# An antibody against 4a-hydroxytetrahydrobiopterin dehydratase, step by step

Let's begin with a phenylalanine. It sat on a helix of our target, a eukaryotic 4a-hydroxytetrahydrobiopterin dehydratase, with prolines and an arginine close by and the loops of an antibody Fv gathered around it. Every structure and binding outcome I'll describe was computed, and none was measured.

Here is the target: CGRDTPLLPADVVAARLPFLPDWALSDDGKAISRSFVAKNWGAAMAFINAASEVCEDEGHHPDLHLTNWRDVRVVLSTHAVGGLTLPDLVLAAKLDTVEVE

And here is the starting design: VH: EVQLVESGGGLIQPGGSLRLSCSASEFTLRDGAVTWVRQAPGKGLEWVSIIFPRGKTSYADSVKGRFSISRDDSRNTLYLQMNSLRAEDTAVYYCARHTFSESDGPGGTLEVIWGQGTMVTVSS VL: QSALTQPPSASGSPGQSVTISCTGTRSDIGSYNAVSWYQQHPGKAPKLIISETSKRASGVPARFSGSKSGNRASLTVSGLQTEDEADYYCSSFKKGEFQFVFGTGTKVTVL

Predicted starting complex, target first:
Amino acid sequence: CGRDTPLLPADVVAARLPFLPDWALSDDGKAISRSFVAKNWGAAMAFINAASEVCEDEGHHPDLHLTNWRDVRVVLSTHAVGGLTLPDLVLAAKLDTVEVE
Amino acid sequence: EVQLVESGGGLIQPGGSLRLSCSASEFTLRDGAVTWVRQAPGKGLEWVSIIFPRGKTSYADSVKGRFSISRDDSRNTLYLQMNSLRAEDTAVYYCARHTFSESDGPGGTLEVIWGQGTMVTVSS
Amino acid sequence: QSALTQPPSASGSPGQSVTISCTGTRSDIGSYNAVSWYQQHPGKAPKLIISETSKRASGVPARFSGSKSGNRASLTVSGLQTEDEADYYCSSFKKGEFQFVFGTGTKVTVL
């Protein structure tokens, strides 16, 4: 994902977000996030490790937050352009296929 | 070949139950949202239900409480369990899978794969 | 859950343009709802032709275009050809309810 990747218009985001029901749009419209509480530390780490492989395959990387030993938050945006791009939404969809215990 | 194939349709009496199946070939159903859409003879399209990759479901008000959508990832198959069937449920039932493909370059394009449909007739 | 309103029919001669309207409420078709359009030939499953209000699906000819203004979406078929004779349905996703809704359908006849 490079500097010439276009920012998404609000209506394109609106068209795609319904297919990402677990992802929330930030108040400023520049990021999407998904949060969940894993069963335990091992489940949180298993998700993070599996997600890492998906992110490497896509060449696009979220902010990953593990707090309180099992609270996971994934934040997607494209920092190079200061907002959401289609790679953010594509990666969100692919991360939805990663199992969470 | 990339396709969806519905089955399980037939003739059933009002109050009866029927389970429809939708099998996917050469792609994974879990990678996208999958829907049931029905079309009564001579009528328009009516959305019935959706299941998202992580298993969240939603239903049209007309079928809520009577129909149940599910997905068996090991068989790559979508199901629609239809209970308490009524004459107004008579329709061709299609399954459709929604995904965004990057085949058209960066950002991708919505792709929707439809099955051929299976006929459900509810008649006394 | 009410259907989106479309005219029941529309017609044109080869080479002319036909525009199909699709009207909903603000919760069905507003600034936060994108519209898709489907084409259905007799006896066939529907085919996506427009998504994201104005984006043509892969392989769809440039003569198909979509737009939205207020609570109204439009599909225009310019340079009408005989194979364009079909039923056309709009659809949208209702915000906050996770529900799709289809339009009532428009039969396009090529004269």

I number each chain sequentially, without an antibody numbering scheme. Antibody residues are called heavy or light, and all others belong to the target.

Our phenylalanine was F19, surrounded by heavy A33, heavy F52, heavy H98, heavy F100 and light F100. The arginine, R16, formed a salt bridge with light E52 and hydrogen bonds with the backbone of heavy G107 and heavy G108. At each step, a script applied mutations to the best design so far, which I'll call the working design.

## The loops around F19

The first step combined light Y32R and light F93W. The tyrosine had grazed target A14, and the phenylalanine had rested against P18. The likely effect, by prediction, was much weaker binding, so the starting design stayed. The variant could not be placed reliably on the target, which left no new contacts to inspect, and I can't divide the blame between the mutations.

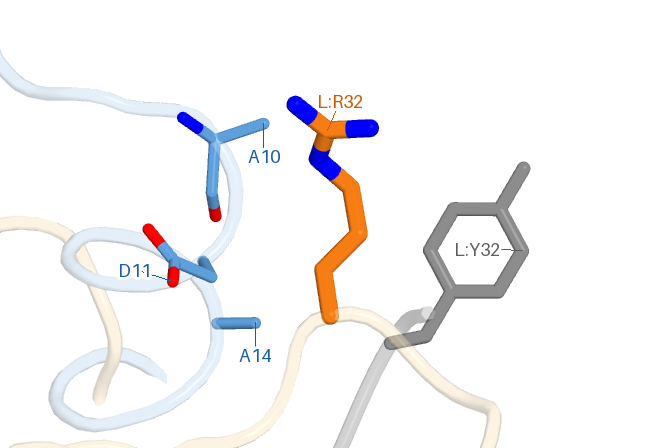
Light Y32R, laid onto the earlier design's pose near target A10, D11 and A14, with the old side chain gray, the new one orange and target residues blue. Only one of the repeated predictions is pictured each time, with dashes for its possible hydrogen bonds; a bond that most other predictions lack is treated as absent in the text.

Step two was heavy A33P, in CDR-H1, where the alanine had touched F19. Once it was introduced, the predicted interaction strengthened, and this became the working design. The proline still met F19. Elsewhere, heavy R30 gained contact with T97, heavy E102 with L86 and heavy P106 with P6, while light E52 let go of A15. Proline restricts the backbone, so it may have steadied the loop while offering F19 a nonpolar surface.

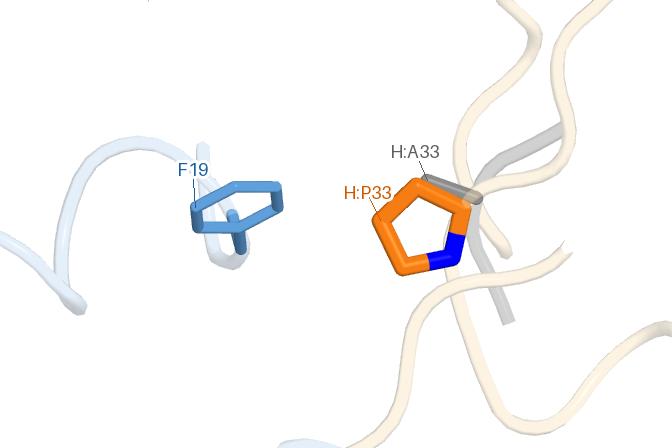
Heavy A33P beside target F19.

## CDR-H3 along R16 and L86

Next came heavy E102A, at a glutamate that had leaned on L86. The computed call was that binding stayed about flat, and the mutation was set aside. Alanine only brushed L86. A leucine offers a carboxylate no charge partner, so I suspect the original contact was worth little.

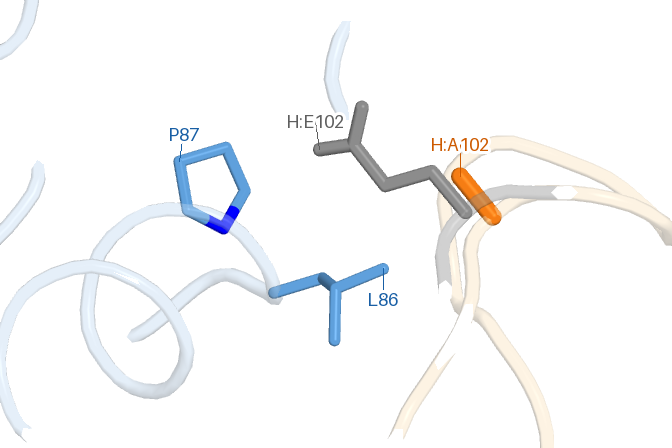
Heavy E102A near target L86 and P87.

Step four brought together heavy D31N, heavy G107L and heavy G108I. The aspartate had skimmed A93 and T97, and both glycines had held R16 through their backbone. As far as predicted binding went, the set was strongly detrimental, and it was dropped. The asparagine met T97. Heavy I108 kept its bond to R16 and lay against R16, L86 and L89, but heavy L107 lost its bond, and heavy P33 left F19. Perhaps the bulk distorted a turn that relied on glycine, though no mutation was isolated.

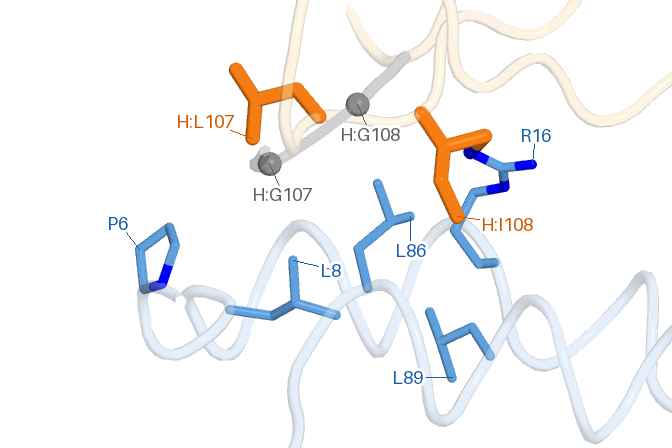
Heavy G108I and heavy G107L with target P6, L8, R16, L86 and L89.

Step five was heavy G108W alone, again at a backbone partner of R16. The expected effect was weaker binding, and the glycine stayed. Tryptophan preserved the hydrogen bond and reached L86, but heavy E102 lost L86 and heavy P106 lost P6. My reading is that the large ring made room for itself at the expense of the loop's fit.

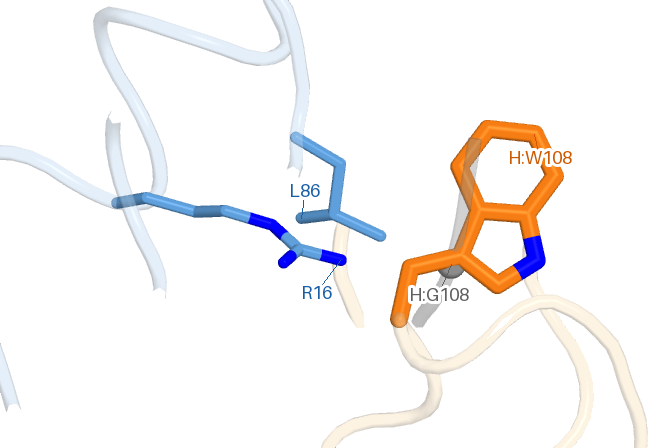
Heavy G108W with target R16 and L86.

## CDR-H1 and CDR-H2, facing E99 and P21

Step six, heavy R30S, replaced an arginine that had touched T97 and formed a salt bridge with E99. With serine in place, the modelled interaction persisted essentially unaltered, and the working design kept its arginine. The serine scarcely reached T97 and the bridge was gone, while heavy F100 picked up L86. Salt bridges open to water often contribute little, which may have been the case here.

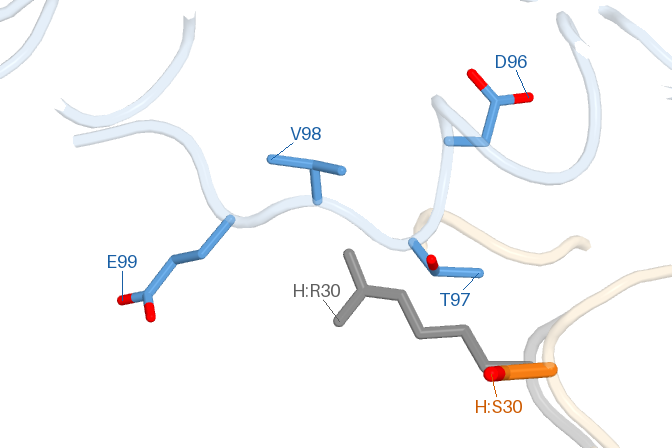
Heavy R30S near target D96, T97, V98 and E99.

Step seven was heavy F52L, in CDR-H2, where the ring had lain against F19 and P21. Here the call was that predicted binding fell sharply, and the mutation was discarded. No dependable pose emerged. Leucine is also hydrophobic, so I infer that the ring's size and flat face mattered.

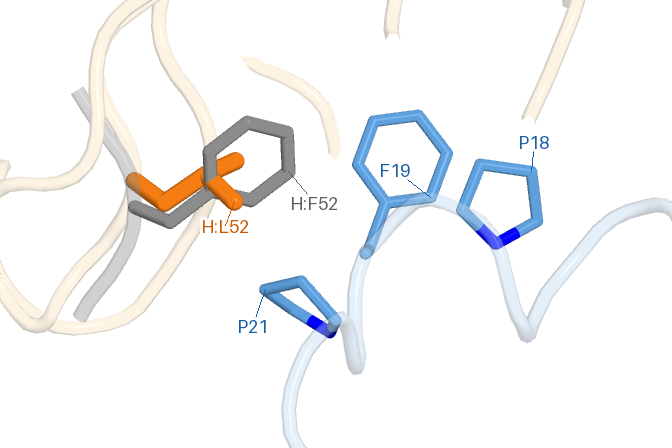
Heavy F52L with target P18, F19 and P21.

## The helix from D11 to F19, and the leucines beside it

Step eight paired light N33G, in CDR-L1, with light A57P, in CDR-L2. Neither original residue had made lasting contact with the target. For predicted binding the pair was beneficial, and both entered the working design. The new residues made no lasting contact either, although heavy L110 now met R16. An indirect effect on loop shape is possible, but the contacts don't really explain this one.

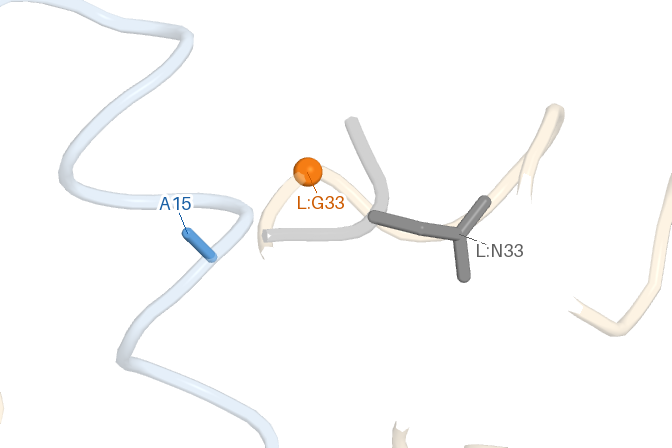
Light N33G with target A15.

Step nine combined heavy K56Y and light A34M. The lysine had rested on P21, and the alanine had just grazed A15. The likely effect, as modelled, was weaker binding, and neither was kept. Methionine spread across D11, V12 and A15, while tyrosine found no consistent partner. Losing P21 may have outweighed the gain, or methionine may have crowded the helix. Notice that new contacts did not guarantee a better prediction.

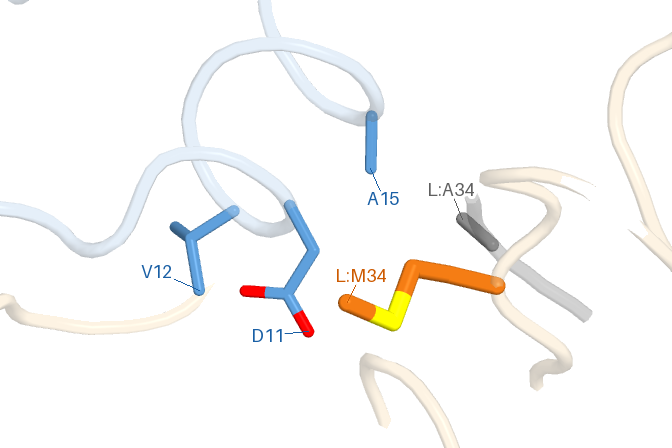
Light A34M with target D11, V12 and A15.

Step ten, heavy F100Y, added a hydroxyl to a CDR-H3 ring that had nestled among R16, L20, L86, L89 and V90. Once it was introduced, the computed interaction weakened greatly, so the phenylalanine remained. Of those partners, tyrosine retained only R16. Heavy L110 also lost R16 and F19, though heavy P53 gained D96. Burying a hydroxyl without a hydrogen-bond partner is costly, and this greasy pocket probably could not accommodate one.

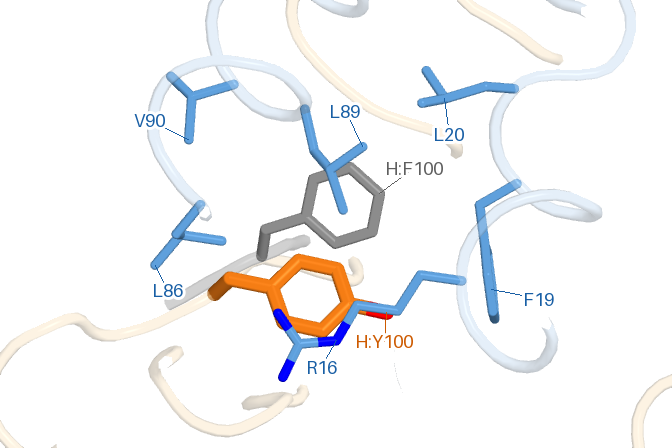
Heavy F100Y among target R16, F19, L20, L86, L89 and V90.

Step eleven joined heavy E102A to light Y32K and light F93M. The glutamate had contacted L86, the tyrosine by now had no regular partner, and the phenylalanine had touched P18. The call was that predicted binding went up, and all three were carried forward. Lysine lay against A14, methionine met F19, and alanine brushed L86, while heavy L110 lost R16. Heavy E102A had been neutral alone in an earlier design, which points tentatively to the light mutations. Their flexible side chains may have fitted the helix better, but I can't credit either separately.

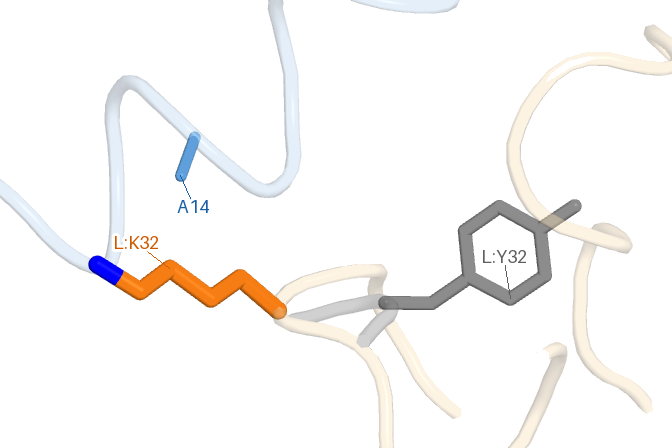
Light Y32K beside target A14.

## The edge at T97 and E99

Step twelve applied heavy R30S to this new working design. Besides touching T97 and pairing with E99, the arginine had now been hydrogen bonding to the T97 backbone. As far as modelled binding went, the mutation was about neutral, and it was not adopted. Serine kept only a faint touch on T97, while heavy P53 met D96 and heavy L110 regained R16. Those gains may have offset a small loss.

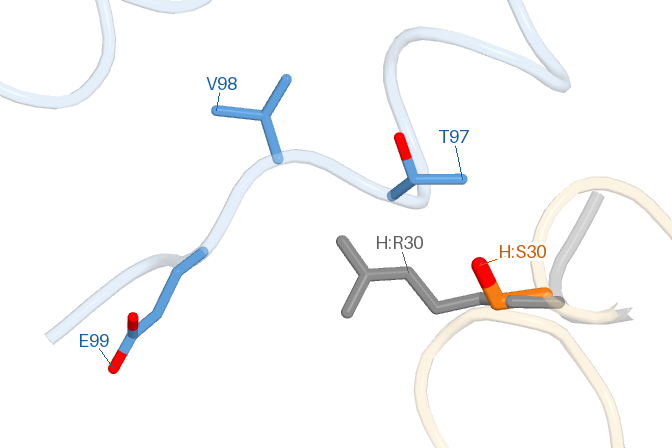
Heavy R30S near target T97, V98 and E99.

Step thirteen, heavy G30 in place of the arginine, or heavy R30G, removed the whole side chain that had engaged T97 and E99. The expected effect was binding neither appreciably stronger nor weaker, and the working design stood. Glycine hardly reached T97, while heavy F100 gained V90 and heavy L110 gained R16. Together with the serine results, this suggested that the arginine was dispensable.

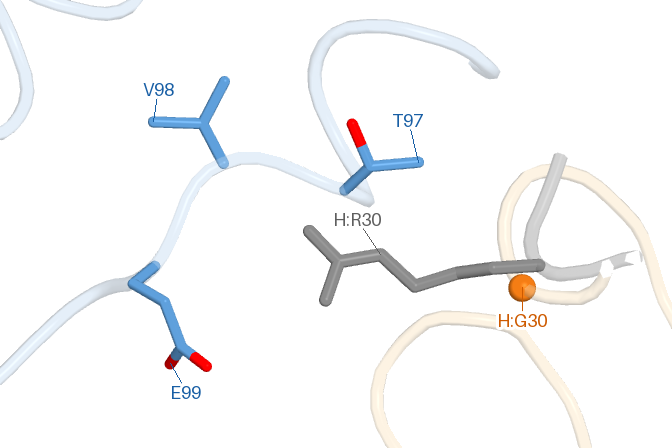
Heavy R30G near target T97, V98 and E99.

## R16 and the light-chain flank

Step fourteen combined heavy G108R, heavy L110S and light E52D. The glycine's backbone had bonded to R16, the leucine had touched F19, and the glutamate had lain along R16 in a salt bridge. Once these were introduced, the predicted interaction weakened severely, and the set was rejected. Aspartate kept the bridge but not the packing, and neither new heavy residue held on to the target. Heavy G107 also lost its bond to R16, and heavy P106 lost P6. A positive charge near R16, less nonpolar cover for F19 and a shorter acid could each have contributed.

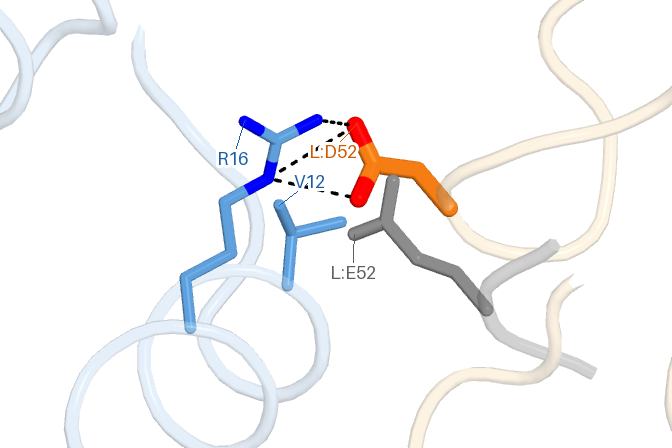
Light E52D with target V12 and R16.

Step fifteen was light S31G, at a CDR-L1 serine with no persistent partner on the target. The computed call was roughly flat binding, so the serine stayed. Glycine found no partner either, although heavy L110 met R16 again. Presumably this position lay too far out to matter much.

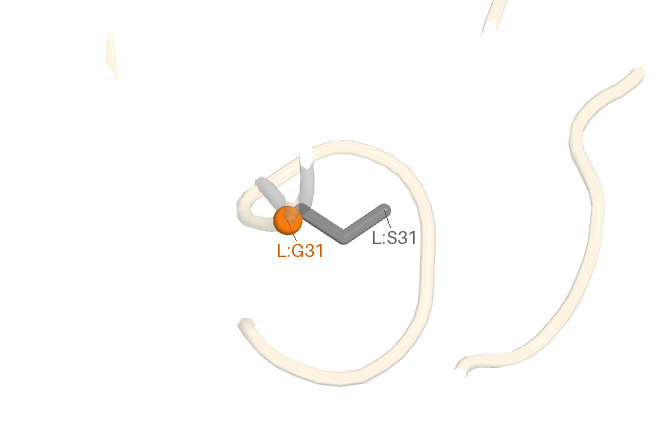
Light S31G, with no target residue near enough to be drawn.

Step sixteen paired heavy R30S with light A34P. The arginine had engaged T97 and E99, and the alanine had skimmed A15. In terms of expected binding the pair was about neutral, and it was left behind. Serine again gave up the salt bridge and hydrogen bond, while proline settled against A15 and F19. Since heavy R30S alone had changed little, the proline appeared to be tolerated without adding much.

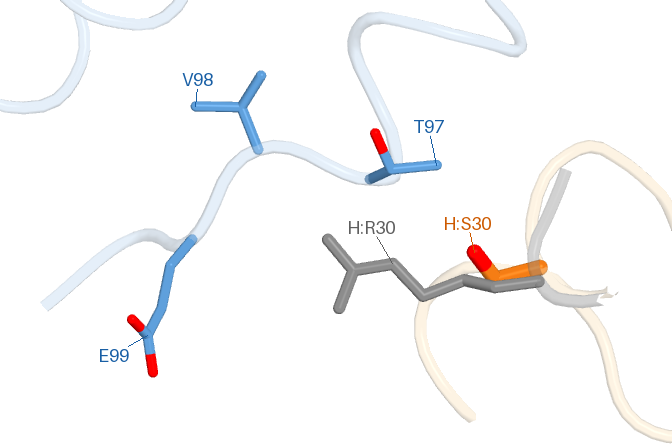
Heavy R30S alongside target T97, V98 and E99.

## CDR-H2 beside P21

Step seventeen was heavy G55S, at a glycine that had made no sustained contact with the target. The likely effect, by computation, was little change in binding either way, and the glycine was retained. Serine did not engage the target either. Heavy L110 gained R16, and heavy R30 lost its hydrogen bond to T97. The loop apparently had room for a small side chain here.

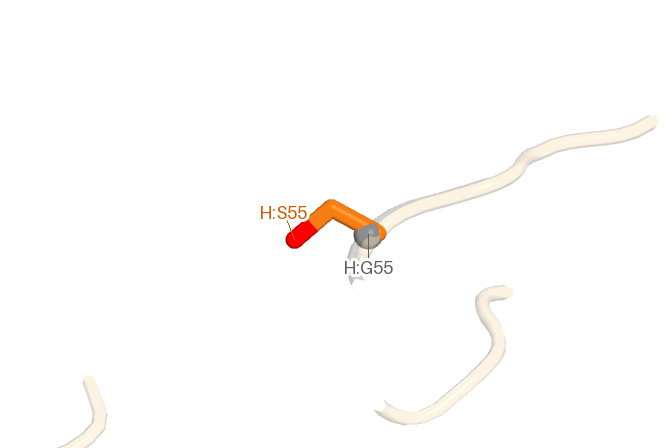
Heavy G55S, with no target residue close enough to appear.

Step eighteen tried heavy F52L in the current working design, where the ring had still spanned F19 and P21. Once leucine was in, the modelled interaction weakened greatly, and the phenylalanine was kept. Leucine held P21 but lost F19, while heavy L110 gained R16. That supported the idea that it took the broader ring to cover both target residues.

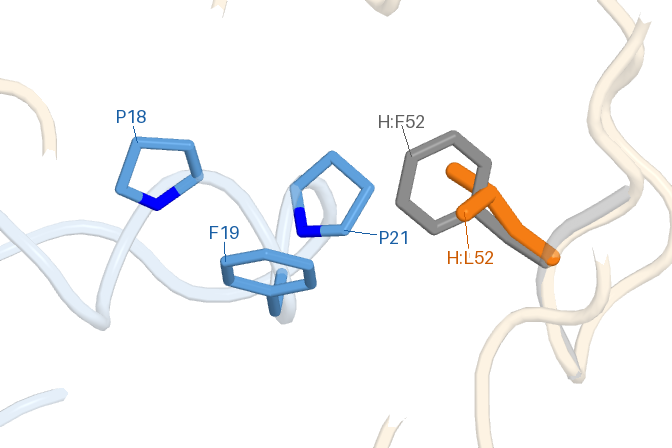
Heavy F52L beside target P18, F19 and P21.

## The whole interface

The best design overall was the one from step eleven, carrying heavy A33P, heavy E102A, light Y32K, light N33G, light A57P and light F93M. Its predicted binding was far better than the starting design's, with moderate confidence in the modelled interface.

Here is its sequence: VH: EVQLVESGGGLIQPGGSLRLSCSASEFTLRDGPVTWVRQAPGKGLEWVSIIFPRGKTSYADSVKGRFSISRDDSRNTLYLQMNSLRAEDTAVYYCARHTFSASDGPGGTLEVIWGQGTMVTVSS VL: QSALTQPPSASGSPGQSVTISCTGTRSDIGSKGAVSWYQQHPGKAPKLIISETSKRPSGVPARFSGSKSGNRASLTVSGLQTEDEADYYCSSMKKGEFQFVFGTGTKVTVL

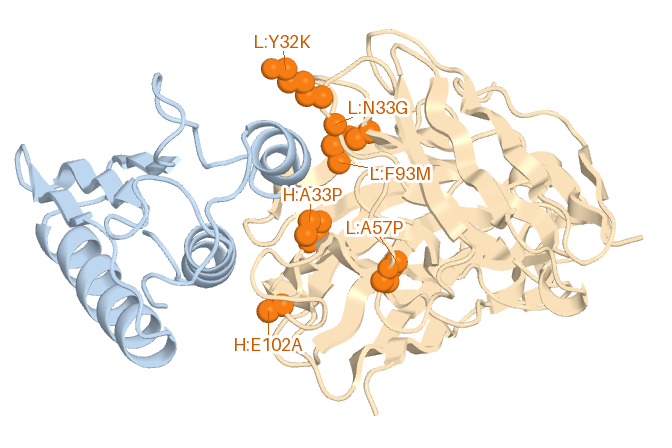
The whole final complex, with the target pale blue, the binder pale orange and side chains that differ from the start as orange spheres.

So what did this target want from a binder? The predictions favored a close nonpolar fit around F19, with proline at heavy 33 and phenylalanine at heavy 52, and another phenylalanine at heavy 100 reaching toward L20 and L89. Around R16, they favored keeping glycines at heavy 107 and 108 for their backbone hydrogen bonds, along with glutamate at light 52 and the nearby leucine at heavy 110. Of those four, only heavy 108 was tested alone.

On the light chain, they favored lysine at 32 with methionine at 93, and glycine at 33 with proline at 57, each known only in combination. They were largely indifferent to the mutations tried at heavy 30, 55 and 102 and at light 31.

And they argued against a hydroxyl in the leucine pocket, against trading the ring over F19 and P21 for a leucine, and against bulk, and possibly positive charge, in the glycine turn beside R16.